Client: How does a helical minibinder cover a site that mixes greasy strand residues with glycine-rich loops, when every polar group it buries must give up water? The target is a DUF3224 domain-containing protein from Pseudomonadota.

Target sequence: MHATGHFDVKVTPQTPDNPQARASGLARLSLDKQFHGDLDATSQGEMLAAGDGTTSGAYVALEKVTGKLHGRSGTFVLVHRALMVDGTPQEWTVVVVPGSGTGELAGLAGTMTITIAGGKHSYDLGYALPAR

Starting binder: SLSLEEELRALNIAFYAASDGANAKDLVKIAFEIMDKFEGKIDEEFYEKYKEELREELEKVDENNEKELEEFKKFAVKVFKKFLEDVEEYHRQQ

Predicted complex (target, then binder):
């Protein structure tokens, strides 16, 4: 099945506030999204980033999504991974974390594709739910 | 623990990461929120200059024009990096 729509996102850099963050020097950001469309939900998450600060780097993130997917209520977690090489994203993946689904979304599996144009974010979540 | 230099490098990387999917207005808001935390830790003339440069370019950019938006993001990242370098320089003078 496919769920489509768009989302608003606020990405906020975080100041290191614990020993591991201070020791590693990795960049930290918070994520806050409002999904619209077939996924009617909000999410909160965190990102770690590394790189040169201009053209190349890596990002990983986890975000907890809460709301309705095609009218089914629950939560799930998305994991993001991307490499940026000379300004070009490589190996960008967004996947439902196995076992993270709750409520009517228990057993949810899927992969999300995100398209960005003019600062506007569209999504296509290809997903499956287990047979009952 | 992180030195100031390491903290500023992490902020530079974070700002670049934030720029990847941002619109221009939100990116400037993020920049100002961070810059405001360094008021008094940078030469006041540079502090005001960098904020004004971002405001001026924000007024010119057409967010619906992908080329203008990408050029704005590169400009904003460059300005933010210069801001952090001047914070570091100010610290060295202490």
């Amino acid at each position: 099945m496919h769920a489509t729509g768009h989302f608003d996102v606020k990405v906020t850099p975080q100041t290191p506030d614990n020993p591991q963050a201070r020791a590693s020097g990795l960049a930290r950001l918070s994520l806050d999204k409002q999904f619209h469309g077939d996924l009617d939900a909000t999410s909160q998450g965190e990102m770690l980033a590394a790189g040169d600060g201009t053209t190349s780097g890596a990002y990983v993130a986890l975000e907890k999504v809460t709301g309705k997917l095609h009218g089914r209520s629950g939560t799930f977690v998305l994991v993001h991974r991307a490499l940026m090489v000379d300004g070009t994203p490589q190996e960008w993946t967004v996947v439902v974390v196995p076992g993270s689904g709750t409520g009517e979304l228990a057993g949810l599996a899927g992969t999300m594709t995100i398209t960005i144009a003019g600062g506007k974010h569209s999504y296509d979540l290809g997903y499956a739910l287990p047979a009952r | 623990s992180l030195s100031l230099e390491e903290e500023l490098r992490a902020l530079n990387i974070a700002f670049y990461a934030a720029s990847d999917g941002a619109n221009a207005k939100d990116l400037v808001k993020i920049a100002f929120e961070i810059m405001d935390k360094f008021e008094g830790k940078i030469d006041e003339e540079f502090y005001e200059k960098y904020k004004e440069e971002l405001r001026e370019e924000l007024e010119k950019v057409d967010e619906n024009n992908e080329k203008e938006l990408e050029e704005f993001k590169k400009f904003a990242v460059k300005v933010f990096k210069k801001f952090l370098e001047d914070v570091e320089e100010y610290h060295r003078q202490q």

Consultant: We can judge each trial against the parent sequence, meaning the best binder so far. All structures and binding outcomes here are computed predictions, not measurements.

Client: What is the expected affinity change for p.Ala18Arg in the binder?

Consultant: A predicted decrease. Ala18, in helix 1, rests against target Val11, while the arginine variant cannot be placed reliably. A long, charged side chain probably suits this nonpolar spot poorly.

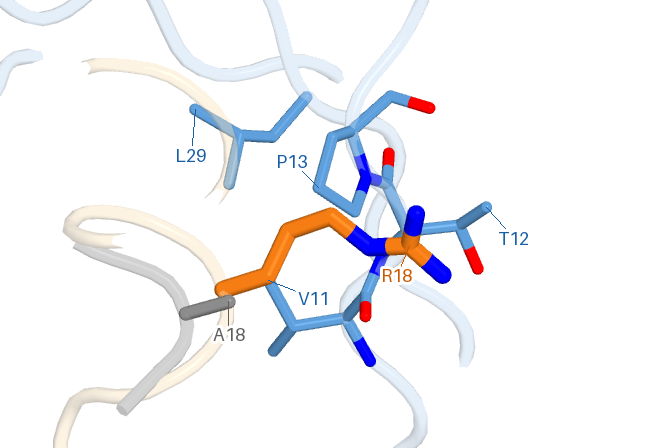
Binder p.Ala18Arg overlaid on the parent pose, with the old side chain gray, the new one orange, and target residues including Val11 and Pro13 blue. Only one of the repeated predictions is pictured each time, with dashes for its possible hydrogen bonds; only those that persist from model to model count as bonds in the text.

Client: Would p.Ala14Asn + p.Leu69Met bind better or worse than the parent sequence?

Consultant: Worse, by prediction. Binder Ala14 meets target Pro13 and Leu29, and Leu69, in helix 4, meets target Gly118. The variant has no dependable pose, and neither mutation can be blamed alone.

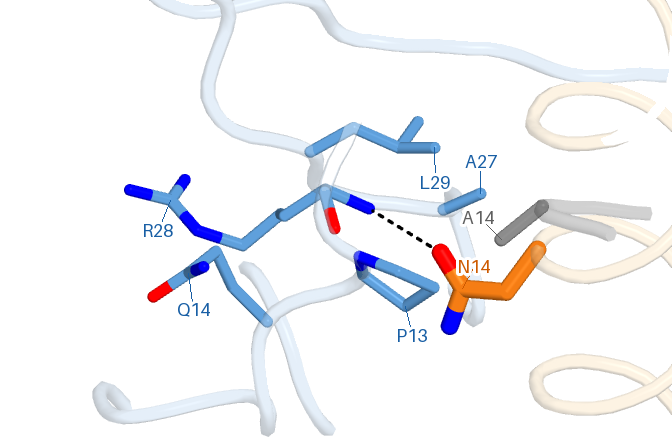
Binder p.Ala14Asn near target Pro13 and Leu29.

Client: Is binding lower or higher after p.Ile13Leu + p.Leu69Tyr?

Consultant: Lower in the model. Ile13, in helix 1, lies across target Ala27, Ala49, Ala50 and Gly51. Different branching there or a bulky ring at binder position 69 might interfere, but the variant's placement is too uncertain to tell.

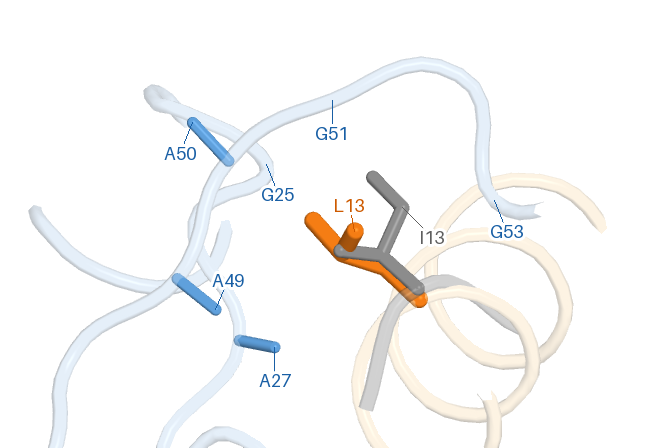
Binder p.Ile13Leu near target Ala27, Ala49 and Ala50.

Client: Would p.Tyr16Phe + p.Gly21Leu leave binding unaffected?

Consultant: No, predicted binding rises, and both helix 1 mutations carry forward. Phe16 gives up tyrosine's hydrogen bond to the target Thr55 backbone, but stays against target Gly53 through Thr55 and adds Ser56. Leu21 keeps glycine's backbone hydrogen bond to target His121 while reaching target Val11, Met47 and Tyr59. That nonpolar burial plausibly helps, though the two contributions cannot be separated.

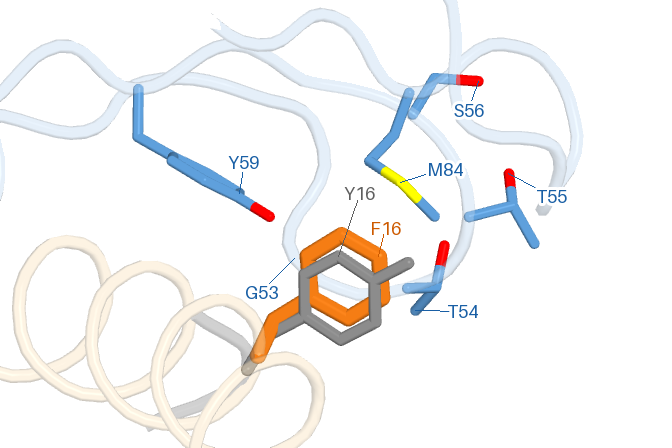
Binder p.Tyr16Phe near target Gly53, Thr54, Thr55 and Ser56.

Client: How would binding shift with p.Ala10Leu?

Consultant: It is predicted to strengthen, so Leu10 joins the parent sequence. Alanine at this helix 1 position only grazes target Ala27, whereas leucine reaches target Gly25 and Leu26, probably shielding surface that a methyl group leaves wet.

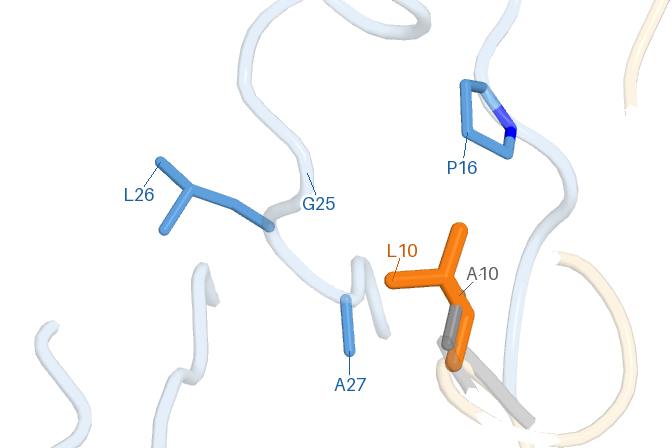
Binder p.Ala10Leu near target Gly25, Leu26 and Ala27.

Client: What affinity change is expected for p.Arg9Thr?

Consultant: A computed decrease. Arg9, in helix 1, donates a hydrogen bond to the target Gly25 backbone. Threonine makes no lasting contact and is probably too short to span the gap.

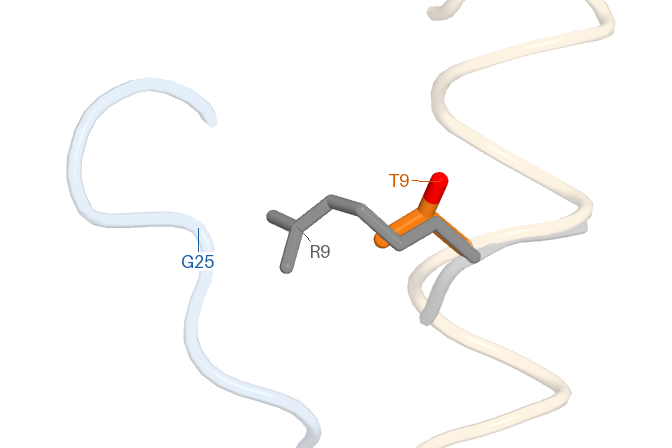
Binder p.Arg9Thr near target Gly25.

Client: Would p.Ala14Leu bind better or worse?

Consultant: Far worse, the prediction says. Leucine touches target Pro13 and Leu29 just as alanine does, so the contacts alone do not explain it. My inference is that the helix sits too close here for a larger side chain, which also fits the asparagine variant.

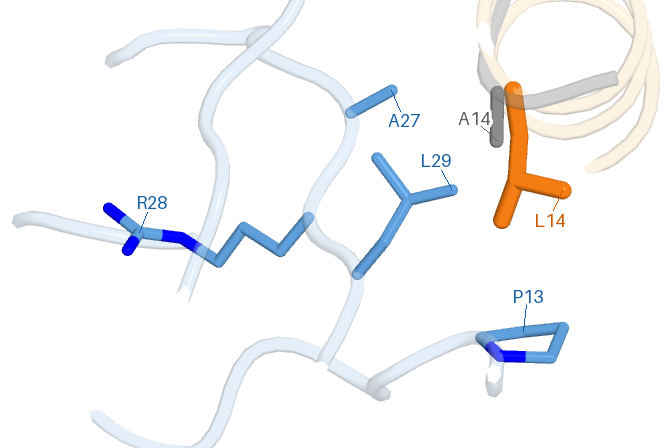
Binder p.Ala14Leu near target Pro13 and Leu29.

Client: Is binding lower or higher after p.Ala17Leu?

Consultant: Much lower, as modelled. Ala17, in helix 1, lightly brushes target Leu29, Met47, Ala49 and Tyr59. Leucine presses against that tyrosine, and binder Asp20 loses its contact with it. The extra bulk may act as a wedge.

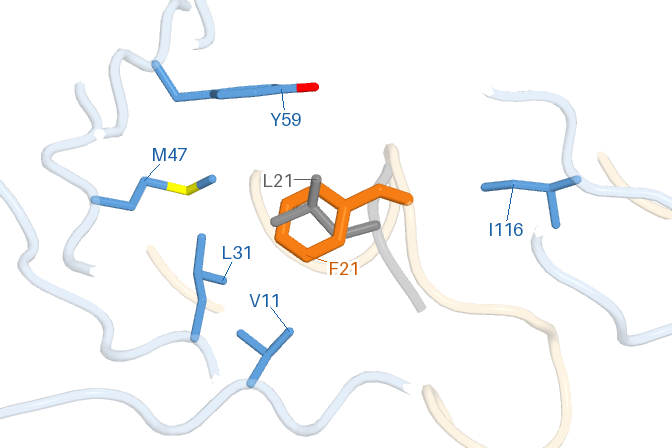
Binder p.Ala17Leu near target Met47 and Tyr59.

Client: And compared with the same parent sequence, would p.Arg9Asn + p.Leu21Phe leave binding unaffected?

Consultant: No, predicted binding drops. Binder Asn9 loses the hydrogen bond to target Gly25, as threonine does. Phe21 keeps leucine's contacts and adds target Leu31, but binder Ile30 loses target Val11. The missing arginine could account for the drop, so phenylalanine's own effect stays open.

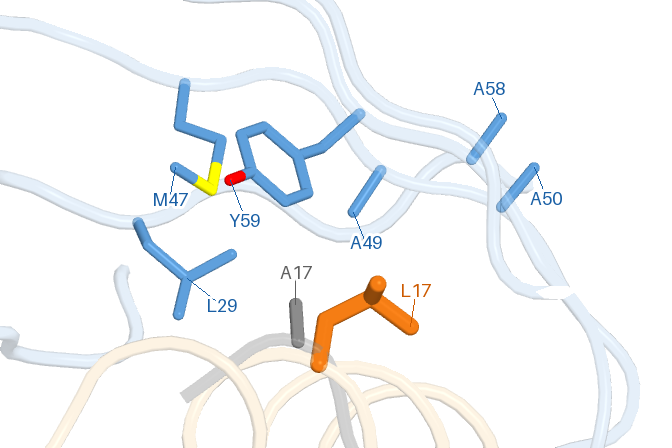
Binder p.Leu21Phe near target Met47 and Tyr59.

Client: How would binding shift with p.Asn23His?

Consultant: It is predicted to weaken sharply. Asn23, in the loop after helix 1, sits against target Gly119 and hydrogen-bonds to its backbone. The histidine variant has no trustworthy pose; perhaps its ring cannot reproduce the small amide's geometry.

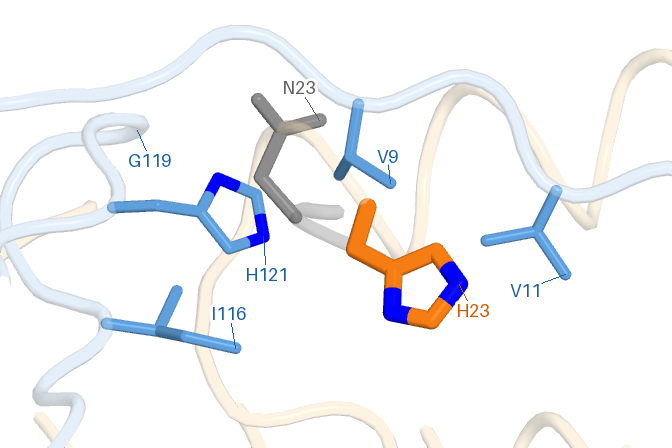
Binder p.Asn23His overlaid on the parent pose near target Gly119 and His121.

Client: What is the expected affinity change for p.Ile13Val?

Consultant: None to speak of in the model, so Ile13 stays. Valine still covers target Ala27, Ala49 and Ala50, suggesting that either β-branched side chain suits this patch of small residues.

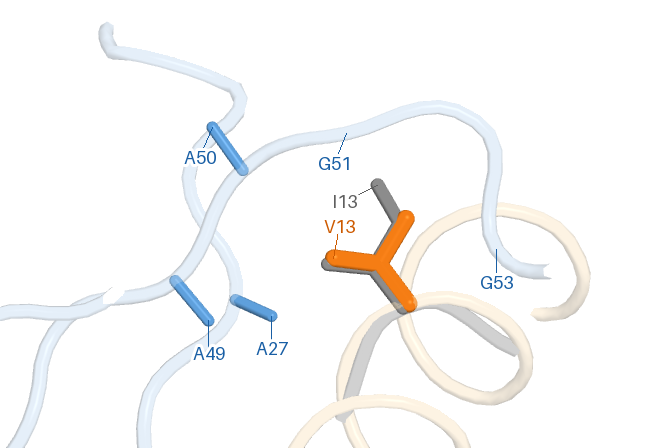
Binder p.Ile13Val near target Ala27, Ala49 and Ala50.

Client: Would p.Ala22Leu bind better or worse?

Consultant: Better, by prediction, and it carries forward. Alanine in this binder loop only skims target Ile116 and His121, while leucine settles against target Val11. Binder Leu11 also gains target Pro13, and the binder Asn23 backbone gains a hydrogen bond to target His121. A hydrophobic anchor may help seat the whole loop.

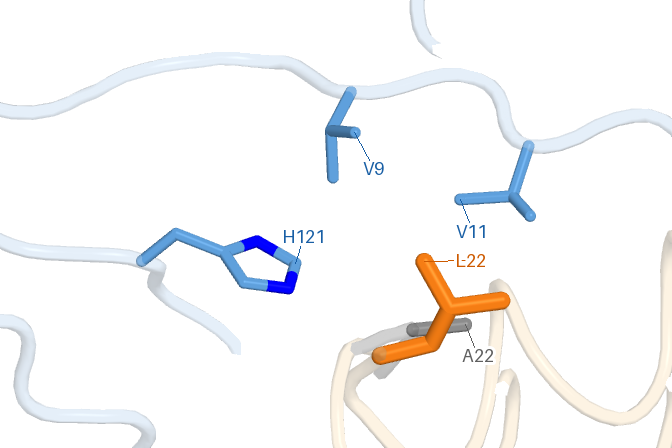
Binder p.Ala22Leu near target Val9, Val11 and His121.

Client: Is binding lower or higher after p.Ile13Met + p.Leu22Ile?

Consultant: Predicted binding is lower. Met13 trades target Ala49 for Leu26, and Ile22 makes only glancing contact with target Val11 and its neighbours. Binder Leu21 loses its hydrogen bond to target His121, and binder Ile30 loses target Pro13. Both mutations keep hydrophobic character, so shape probably matters, though either could be responsible.

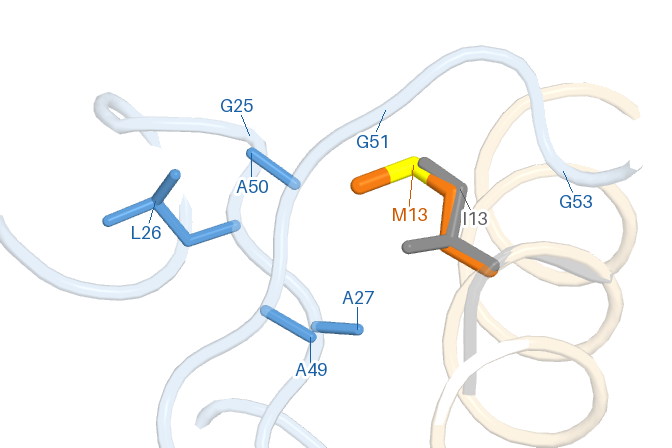
Binder p.Ile13Met near target Leu26, Ala27, Ala49 and Ala50.

Client: Would p.Asn12Leu leave binding unaffected?

Consultant: Yes, essentially, in the prediction, so Asn12 stays. Either side chain at this helix 1 position lies against target Gly53. Binder Val77 picks up target Thr54, with no evident benefit.

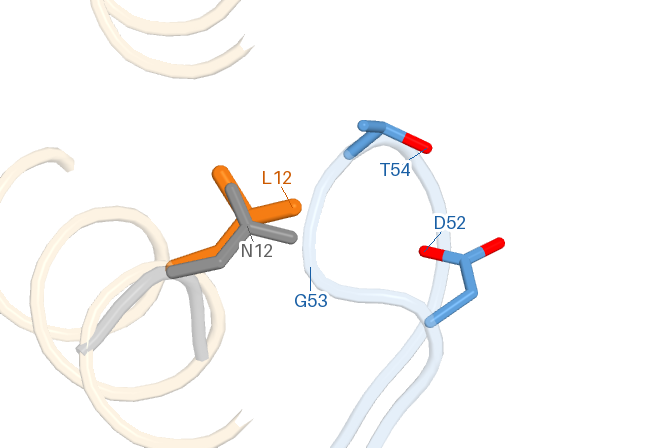
Binder p.Asn12Leu near target Asp52, Gly53 and Thr54.

Client: How would binding shift with p.Asn23Gln?

Consultant: It is expected to weaken. Glutamine touches target Ile116 and Gly119 but loses the hydrogen bonds to target Gly119 and His121. Together with the histidine result, this suggests that the loop needs asparagine's particular reach, and that polarity alone is not enough.

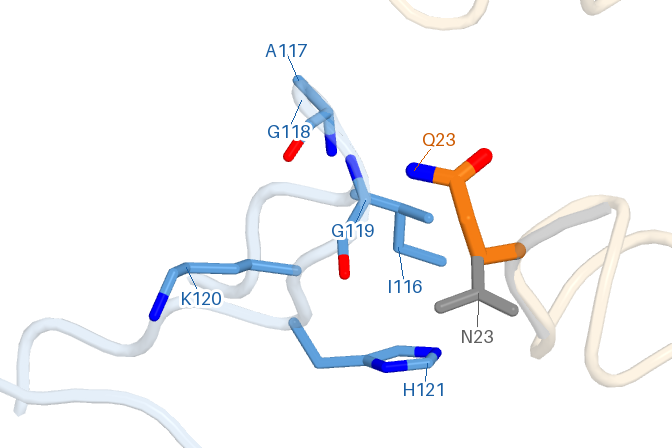
Binder p.Asn23Gln near target Ile116, Gly119 and His121.

Client: What affinity change is expected for p.Asp20Val?

Consultant: A predicted increase, and Val20 enters the parent sequence. Aspartate, in helix 1, touches target Tyr59 and Met84 and hydrogen-bonds to the tyrosine. Valine gives up that bond, keeps both neighbours and adds target Pro89 and Trp92. These largely nonpolar surroundings probably repay little of the cost of stripping water from a carboxylate. Elsewhere, binder Asn12 gains a hydrogen bond to the target Gly53 backbone, and binder Phe16 and Glu70 reach target Gly87 and Thr88, respectively.

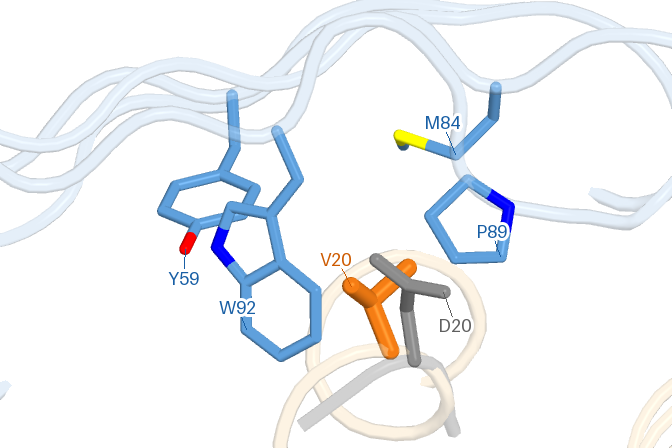
Binder p.Asp20Val near target Tyr59, Met84, Pro89 and Trp92.

Client: Would p.Ala17Asp + p.Lys74Gln bind better or worse?

Consultant: Worse, as computed. Asp17 meets target Ala49 and hydrogen-bonds to the target Ala50 backbone, but brings charge and bulk where leucine also fares poorly. In helix 4, Gln74 loses lysine's hydrogen bond to the target Asp86 backbone and only grazes target Gly87. Binder Phe16 and Val77 also lose target Gly87 and Thr54, respectively. Either mutation could carry the cost.

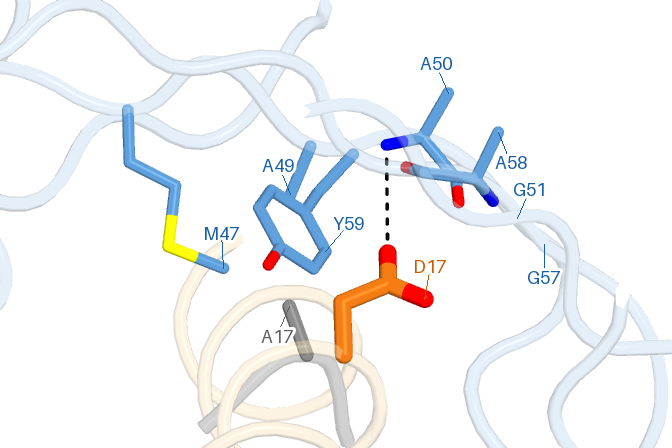
Binder p.Ala17Asp near target Met47, Ala49, Ala50 and Tyr59.

Client: Is binding lower or higher after p.Asp26Asn?

Consultant: Neither; predicted binding is essentially the same, and Asp26 stays. Both side chains, in helix 2, hardly reach target Val9 and His121, so the charge seems unimportant. Binder Asn23 loses some packing against target Gly119 without apparent cost.

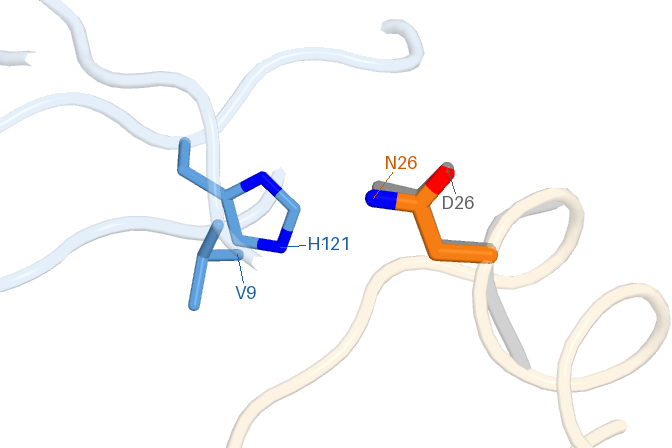
Binder p.Asp26Asn near target Val9 and His121.

Client: Which design ranks best overall?

Consultant: The one carrying p.Ala10Leu + p.Tyr16Phe + p.Asp20Val + p.Gly21Leu + p.Ala22Leu. Its predicted binding is far better than the starting binder's, and its interface is modelled with confidence.

Its sequence: SLSLEEELRLLNIAFFAASVLLNAKDLVKIAFEIMDKFEGKIDEEFYEKYKEELREELEKVDENNEKELEEFKKFAVKVFKKFLEDVEEYHRQQ

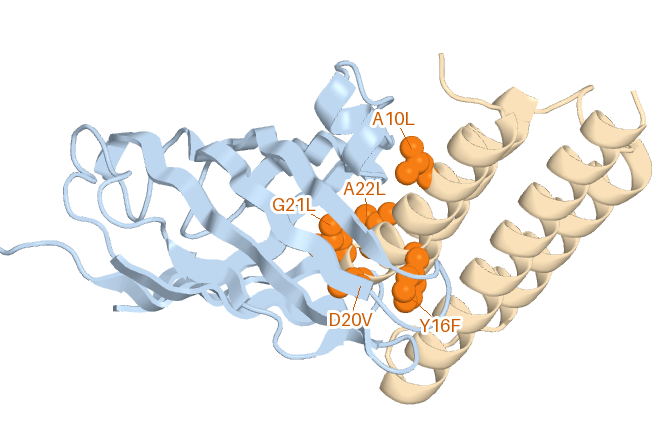
The whole final complex, with the target pale blue, the binder pale orange and side chains that differ from the start as orange spheres.

Client: So what does this target want from a binder?

Consultant: The predictions favor a hydrophobic face along helix 1 and the following loop. That means leucine at 10 against target Gly25 and Leu26, isoleucine or valine at 13 over the target's alanines, valine over aspartate at 20 beside target Tyr59 and Trp92, and leucine at 22 on target Val11. Binder Phe16 and Leu21 are favored as a pair, covering the target's Gly53 loop and its Met47 and Tyr59.

They also favor polar side chains that reach the target's backbone: binder Arg9 to Gly25, binder Asn23 to Gly119 and, less certainly, binder Lys74 to Asp86. They argue against shortening binder Arg9, enlarging Asn23, or adding bulk or charge at Ala14, Ala17 and Ala18, where the helix appears to lie close against the target.